# Shaping a nanobody against a helical face of a transposase

How does a protein grip a surface that water already suits? This site, on an IS200/IS605 family transposase from a candidate division TA06 bacterium, is mostly helical and mixes acidic, basic and polar side chains with valine, leucine and tyrosines. A binder has to cover the nonpolar parts while compensating any polar groups it strips of water.

The target sequence, possibly one domain of the protein: MPHSYSKIWVHLVWSTKDRPPYLTKDIKNKVIFHIKEKAKTEGIYVDTVNGVEDHVHCLIDLGLKRSIADTVNLLKGESSHWVNEQALMKFHFNWQIGYGAFSLGESQLDTVRHYILNQEEHHKVKTFVEEFDELLKTYKVAHDDKRP

The starting nanobody: QVQLVESGGGLVQTGGSLRLSCAASGRTFSNRAMGWFRQAPGKEREFVSSISWSGKYTFYANSVKGRFTISRDNAKNTVYLQMNSLKAEDTAVYYCAAPYLPFFIGPDPDNYAYWGQGTQVTVSS

Every structure and binding verdict here comes from prediction, not measurement. Residues are numbered sequentially along each chain, without an antibody scheme. Each step makes swaps in the working design, the best binder so far, and is compared with it.

## Step 1: T28V

Binder T28, in CDR1, has no lasting contact with the target. Should we expect T28V to leave binding intact, or change it?

Predicted binding stays about the same, and the working design keeps T28. The variant cannot be placed reliably on the target, so the valine's contacts are unknown.

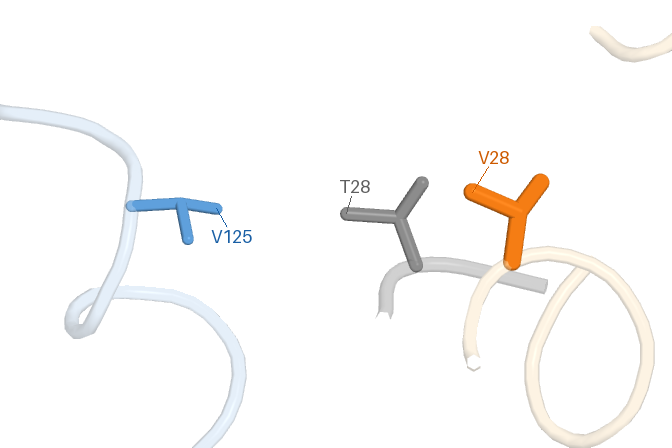
T28V beside target V125, with the old side chain gray, the new one orange and the target blue. Throughout, dashed lines are the polar contacts of just the one model drawn; only those that persist from model to model count as bonds in the text.

## Step 2: Y57L

In CDR2, binder Y57 rests against target S107 and D110 and hydrogen-bonds to the latter. Does the Y57L variant bind more tightly than the working design?

Yes, it is predicted to, and L57 is carried forward. Leucine still meets target S107 but gives up target D110, which also loses its salt bridge to binder K56. Lost contacts do not explain a gain, though exposed polar bonds can be worth little, and a smaller nonpolar side chain may fit more easily.

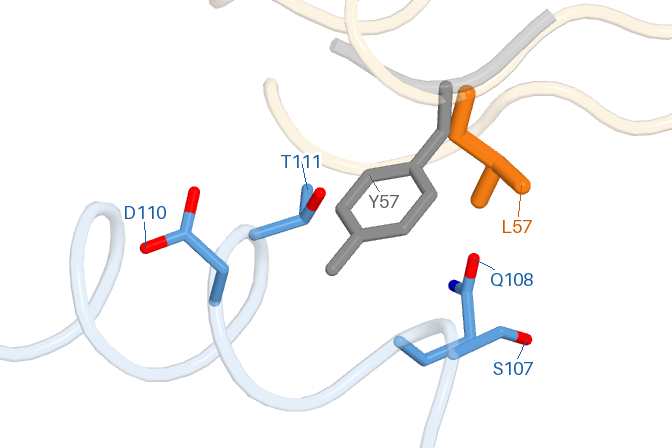
Y57L with target S107, Q108, D110 and T111.

## Step 3: S52D and W53Y

Also in CDR2, binder S52 grazes target T111, while W53 lies against target T111 and H114. What consequence do S52D and W53Y have for binding?

Predicted binding becomes much stronger, and both swaps join the working design. Y53 keeps the ring contacts and adds a hydrogen bond to target D110. D52 sits near that same acid, normally an unfavorable pairing. The tyrosine hydroxyl is a plausible source of the gain, but the two swaps cannot be credited separately.

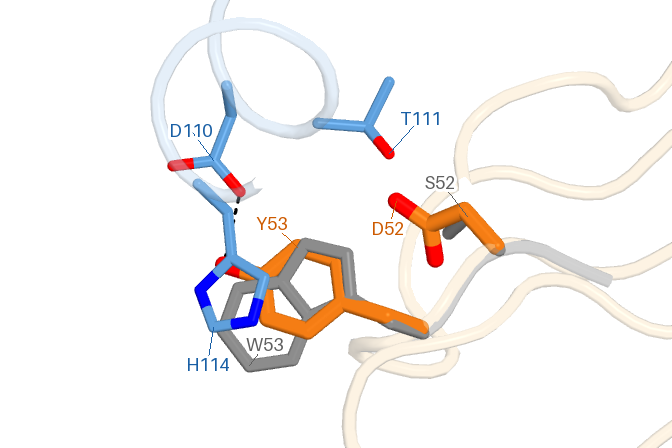
W53Y and S52D with target D110, T111 and H114.

## Step 4: P102V, F104H and N111T

In the binder's CDR3, P102 contacts target Y115 and H122, F104 leans on target T138, and N111 brushes target K137 and T138. What do P102V, F104H and N111T do to binding?

They weaken it in the prediction and are dropped. V102 and H104 keep the same partners, and the new threonine skims target T138. Nearby, binder Y100 loses its backbone hydrogen bond to target K126, and binder L101 leaves target E134. Removing a rigid proline may loosen the loop, though any of the swaps could contribute.

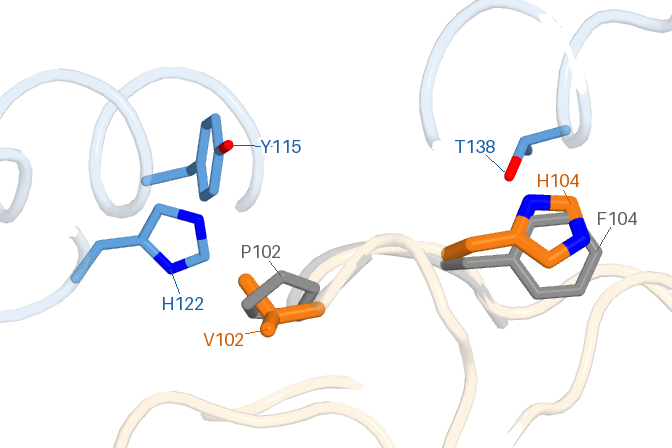
P102V and F104H with target Y115, H122 and T138.

## Step 5: Y100F, F103S and N111K

Besides its backbone bond, binder Y100 touches target E134 and K137. F103, in the same loop, nestles against target T111, V112 and Y115, while binder N111 makes only glancing contact. Is the variant with Y100F, F103S and N111K predicted to be the better binder?

No, it is predicted far worse, and the working design stands. No dependable bound arrangement emerges. Replacing a large ring with serine plausibly uncovers nonpolar surface, but this step does not isolate that effect.

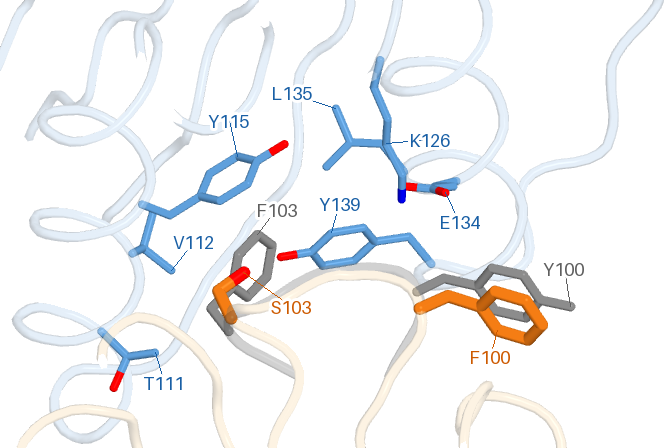
F103S and Y100F with target T111, V112, Y115, K126, E134, L135 and Y139.

## Step 6: Y53A

Binder Y53 hydrogen-bonds to target D110 and covers target T111 and H114. Should we expect Y53A to leave binding intact, or change it?

Predicted binding changes greatly for the worse, so Y53 stays. Alanine holds no consistent contact, binder D52 moves away from target D110, and binder P102 loses target H122. This lone swap suggests that the large side chain helps seat the binder beyond its own loop.

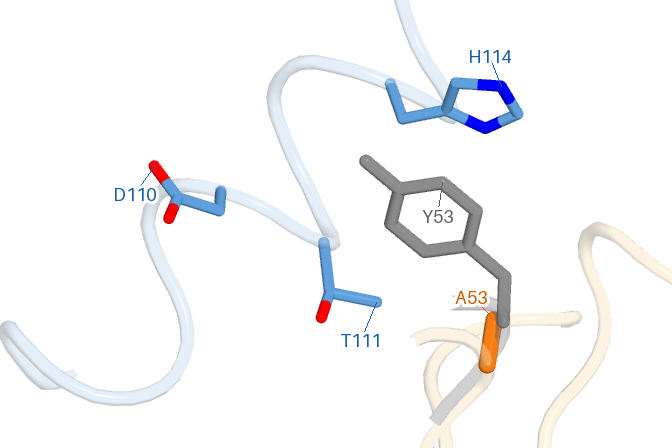
Y53A with target D110, T111 and H114.

## Step 7: L57M, P102I and N111F

Binder L57 meets target S107, P102 meets target Y115 and H122, and N111 just reaches target K137 and T138. With L57M, P102I and N111F, does the variant bind more tightly than the working design?

No, it is predicted to bind far less tightly and is set aside. Its placement is too uncertain for contacts to explain why. All the new side chains are hydrophobic, so greasiness alone seems insufficient.

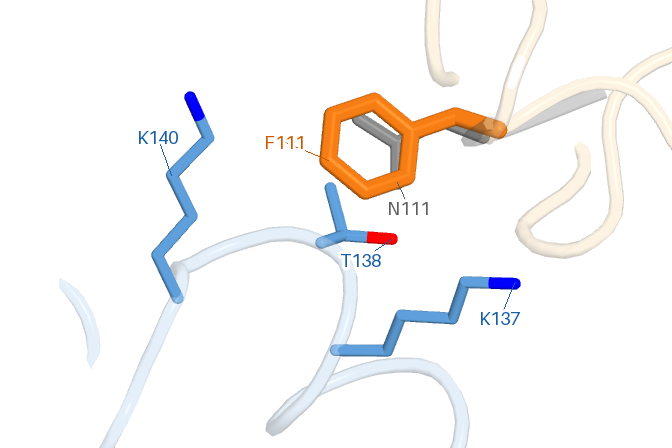
N111F with target K137, T138 and K140.

## Step 8: N31E, Y53L and F103I

Binder N31, in CDR1, hydrogen-bonds to target H114. The rings of binder Y53 and F103 together cover target D110, T111, V112, H114 and Y115. What consequence do N31E, Y53L and F103I have?

Computed binding becomes much weaker, and none is kept. There is no trustworthy model of the complex. Branched side chains may be poor substitutes for flat rings, although the added charge could also matter.

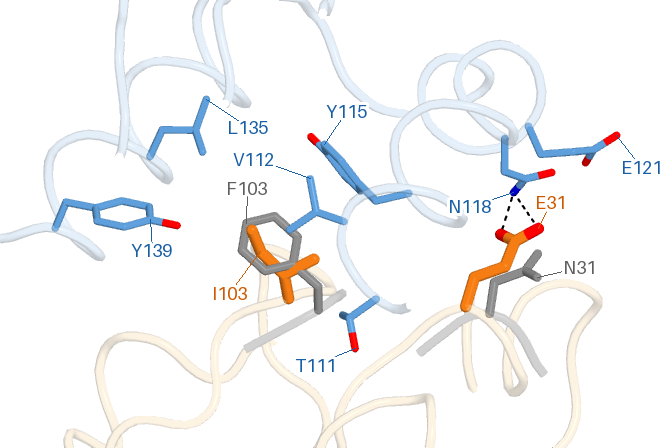
F103I and N31E with target T111, V112, Y115, N118, E121, L135 and Y139.

## Step 9: N31D and Y100R

Binder N31 bonds to target H114, and binder Y100 engages target K126, E134 and K137. What do N31D and Y100R do to binding?

Nothing notable: predicted binding holds steady, and the working design is unchanged. D31 hydrogen-bonds to target H114 and N118, while R100 retains only target E134. A gain may offset a loss, or both swaps may be nearly neutral.

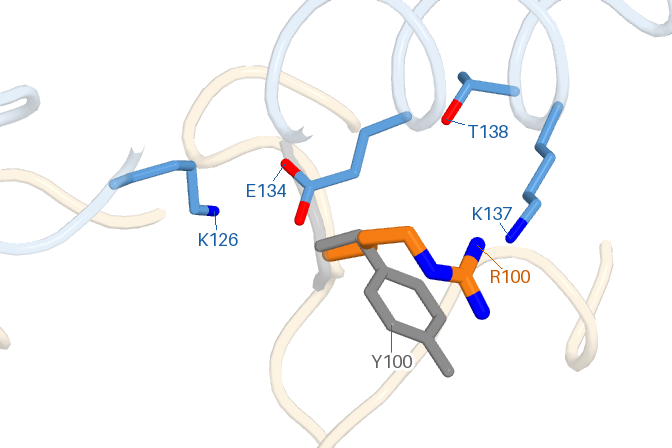
Y100R with target K126, E134, K137 and T138.

## Step 10: F103T and N111S

Binder F103 sits against target T111, V112 and Y115, with binder N111 at the fringe of target K137 and T138. Is the variant with F103T and N111S predicted to be the better binder?

No, it is predicted far worse and is discarded. T103 keeps those neighbors and adds a backbone hydrogen bond to target Q108, while S111 brushes target T138 and K140. Binder D52 gains a bond to target T111, but binder Y100 loses target K126 and L101 loses target E134. The new hydrogen bonds probably cannot replace the surface a phenyl ring buries, though N111S may share the blame.

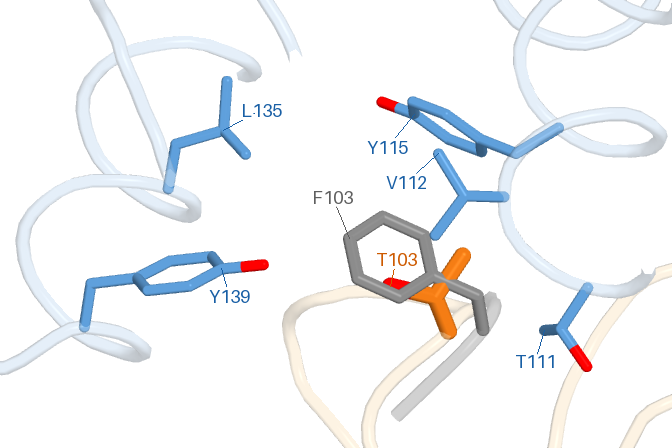
F103T with target T111, V112, Y115, L135 and Y139.

## Step 11: N31H, Y100W and I105V

Binder N31 reaches target H114, Y100 reaches target K126, E134 and K137, and I105 in CDR3 has no regular target partner. Should we expect N31H, Y100W and I105V to leave binding intact, or change it?

They change predicted binding for the better, and all enter the working design. H31 keeps the hydrogen bond and lies against target H114 and N118. W100 spreads across target H122, K126, E130, E131 and E134, while V105 remains unengaged. Binder Y53 also settles against target D110, F103 reaches target L135, and N111 hydrogen-bonds to target T138. Broader coverage by rings is a likely reason, but no swap is tested alone.

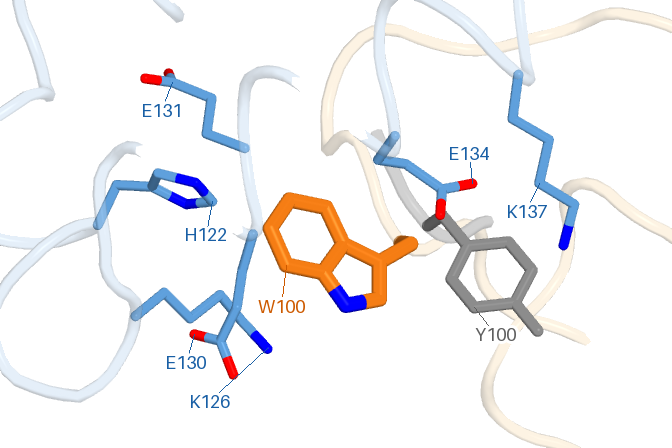
Y100W with target H122, K126, E130, E131, E134 and K137.

## Step 12: T28S

Binder T28 now lightly touches target E121. Does the T28S variant bind more tightly than the working design?

No, it is predicted to bind about as tightly, so T28 remains. Serine hydrogen-bonds to target E121, but at the edge of the interface that bond may simply replace one with water.

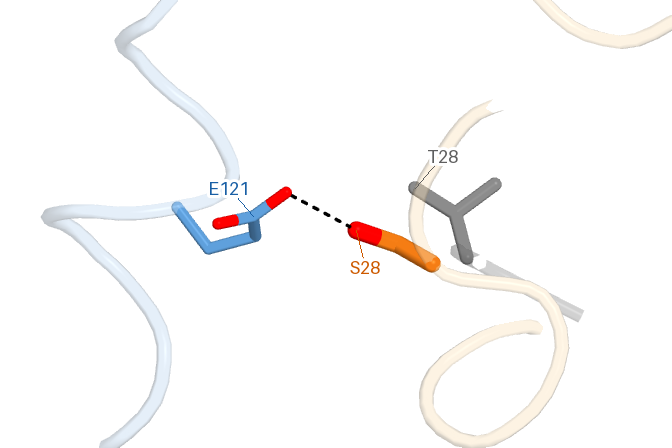
T28S with target E121.

## Step 13: L57Y, L101G and F104I

Binder L57 now contacts target S107 and Q108. In CDR3, L101 lies along target E134, L135 and T138, and F104 also meets target T138. What consequence do L57Y, L101G and F104I have?

Predicted binding becomes much weaker, and the swaps are dropped. The variant finds no convincing position on the target. Tyrosine was already less favored at 57, and glycine probably costs both packing and loop stiffness, but each swap's share is unknown.

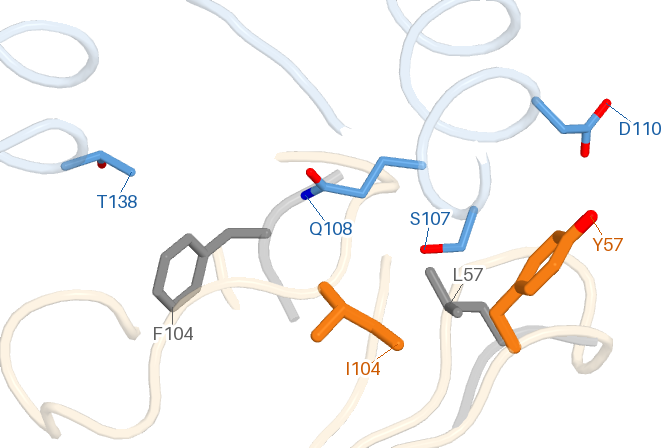
L57Y and F104I, with the variant laid onto the earlier design's pose, beside target S107, Q108, D110 and T138.

## Step 14: Y53F, L57F and N111R

Binder Y53 hydrogen-bonds to target D110, L57 rests on target S107 and Q108, and N111 bonds to target T138. What do Y53F, L57F and N111R do to binding?

They sharply weaken predicted binding and are not kept. Without a reliable complex, we can only infer a cause: losing the hydroxyl at 53, crowding at 57 or 111, or some combination.

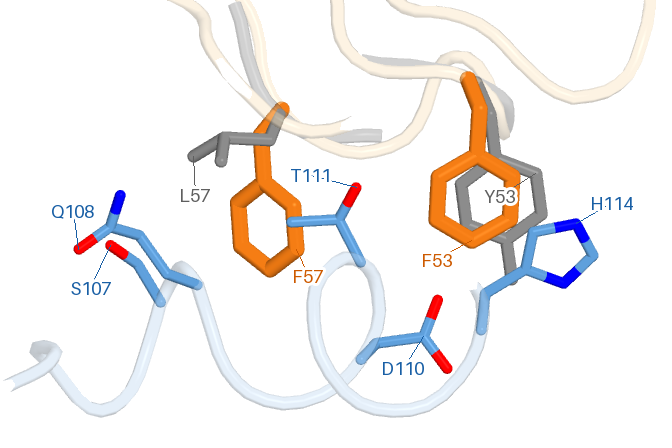
Y53F and L57F, with the variant laid onto the earlier design's pose, beside target S107, Q108, D110, T111 and H114.

## Step 15: L57E

Binder L57 offers a nonpolar surface to target S107 and Q108. Is the L57E variant predicted to be the better binder?

No, it is predicted far worse, and leucine stays. Glutamate touches only target S107. Binder Y53 loses its bond to target D110, D52 moves away from that acid, and H31 leaves target N118. New CDR3 contacts with target Y115, Y139 and E134 do not compensate. A carboxylate may be costly to bury here, or be repelled by target D110, shifting CDR2.

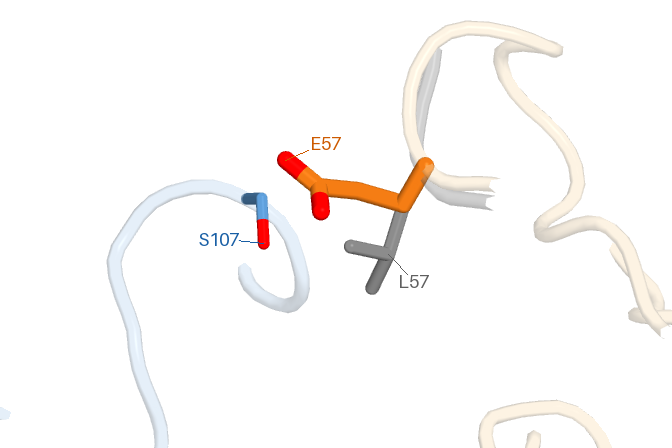
L57E beside target S107, with the old binder laid onto the new pose.

## Step 16: H31D and L57S

Binder H31 lies against target H114 and N118, and binder L57 against target S107 and Q108. Should we expect H31D and L57S to leave binding intact, or change it?

They change predicted binding for the worse, so neither is adopted. D31 hydrogen-bonds to both of its target neighbors, but S57 falls out of contact and binder F103 loses target L135. Serine may be too short, although the loss of the histidine ring could also count.

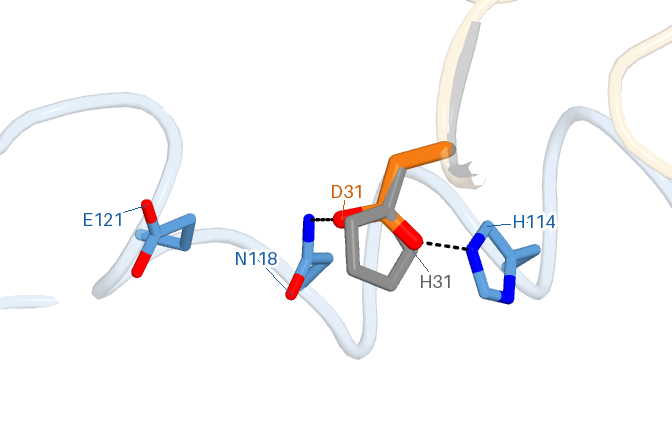
H31D with target H114, N118 and E121.

## Step 17: L57R, D110S and Y114S

Binder L57 covers target S107 and Q108. In CDR3, the binder's own D110 has a backbone hydrogen bond with target K137, and its Y114 bonds to target K126. With L57R, D110S and Y114S, does the variant bind more tightly?

No, it is predicted to bind far less tightly, and the working design stands. R57 hydrogen-bonds to target S107 and S110 keeps the backbone bond, but S114 disengages. Binder Y53 loses its bond to target D110 and F103 leaves target L135, despite new CDR3 contacts with target Y115 and E134. The resemblance to L57E suggests that either charge at 57 disturbs CDR2, though arginine is not isolated here.

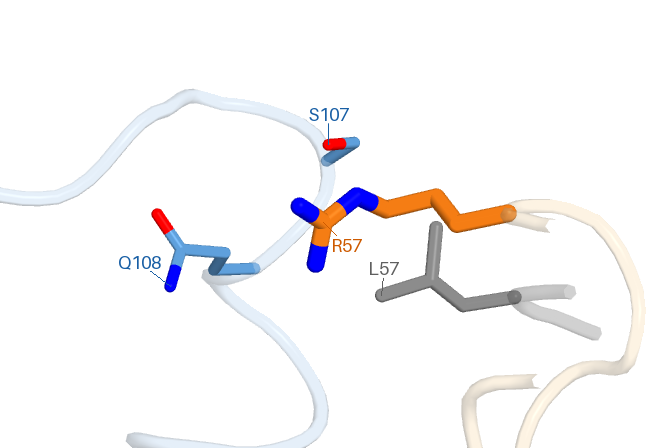
L57R with target S107 and Q108.

## What this target wants from a binder

The best design comes from step 11 and carries N31H, S52D, W53Y, Y57L, Y100W and I105V. It is predicted to bind far better than the start, with moderate confidence in the modelled interface.

Its sequence: QVQLVESGGGLVQTGGSLRLSCAASGRTFSHRAMGWFRQAPGKEREFVSSIDYSGKLTFYANSVKGRFTISRDNAKNTVYLQMNSLKAEDTAVYYCAAPWLPFFVGPDPDNYAYWGQGTQVTVSS

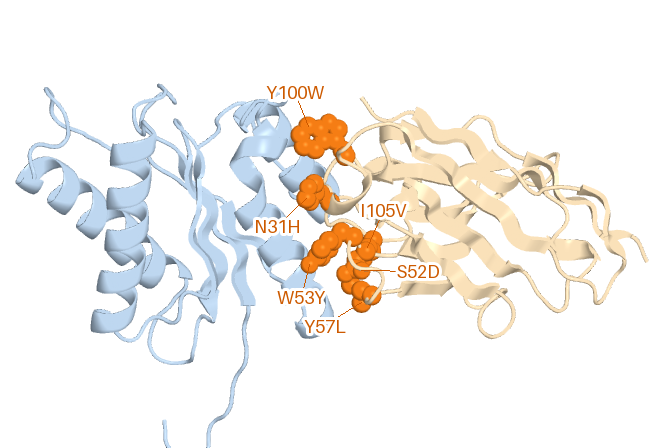
The final complex, with the target pale blue, the binder pale orange and side chains that differ from the start as orange spheres.

The predictions favor rings and fitted nonpolar side chains laid across the helices. The clearest evidence is in CDR2: tyrosine at binder position 53, covering target T111 and H114 while bonding to target D110, and leucine at 57, against target S107 and Q108.

Evidence elsewhere comes from combined swaps. In CDR3, the predictions favor keeping F103 against target V112, Y115 and L135, flanked by binder L101, P102 and F104. They also favor the design with a broad tryptophan at binder position 100 and histidine at 31. Binder D52 and V105 accompany predicted gains without showing value of their own.

The predictions disfavor shrinking the rings at binder positions 53 and 103, placing charge at 57, and replacing several CDR3 contact residues at once. An extra hydrogen bond at the rim brings no notable predicted gain, so preserving the packing comes first.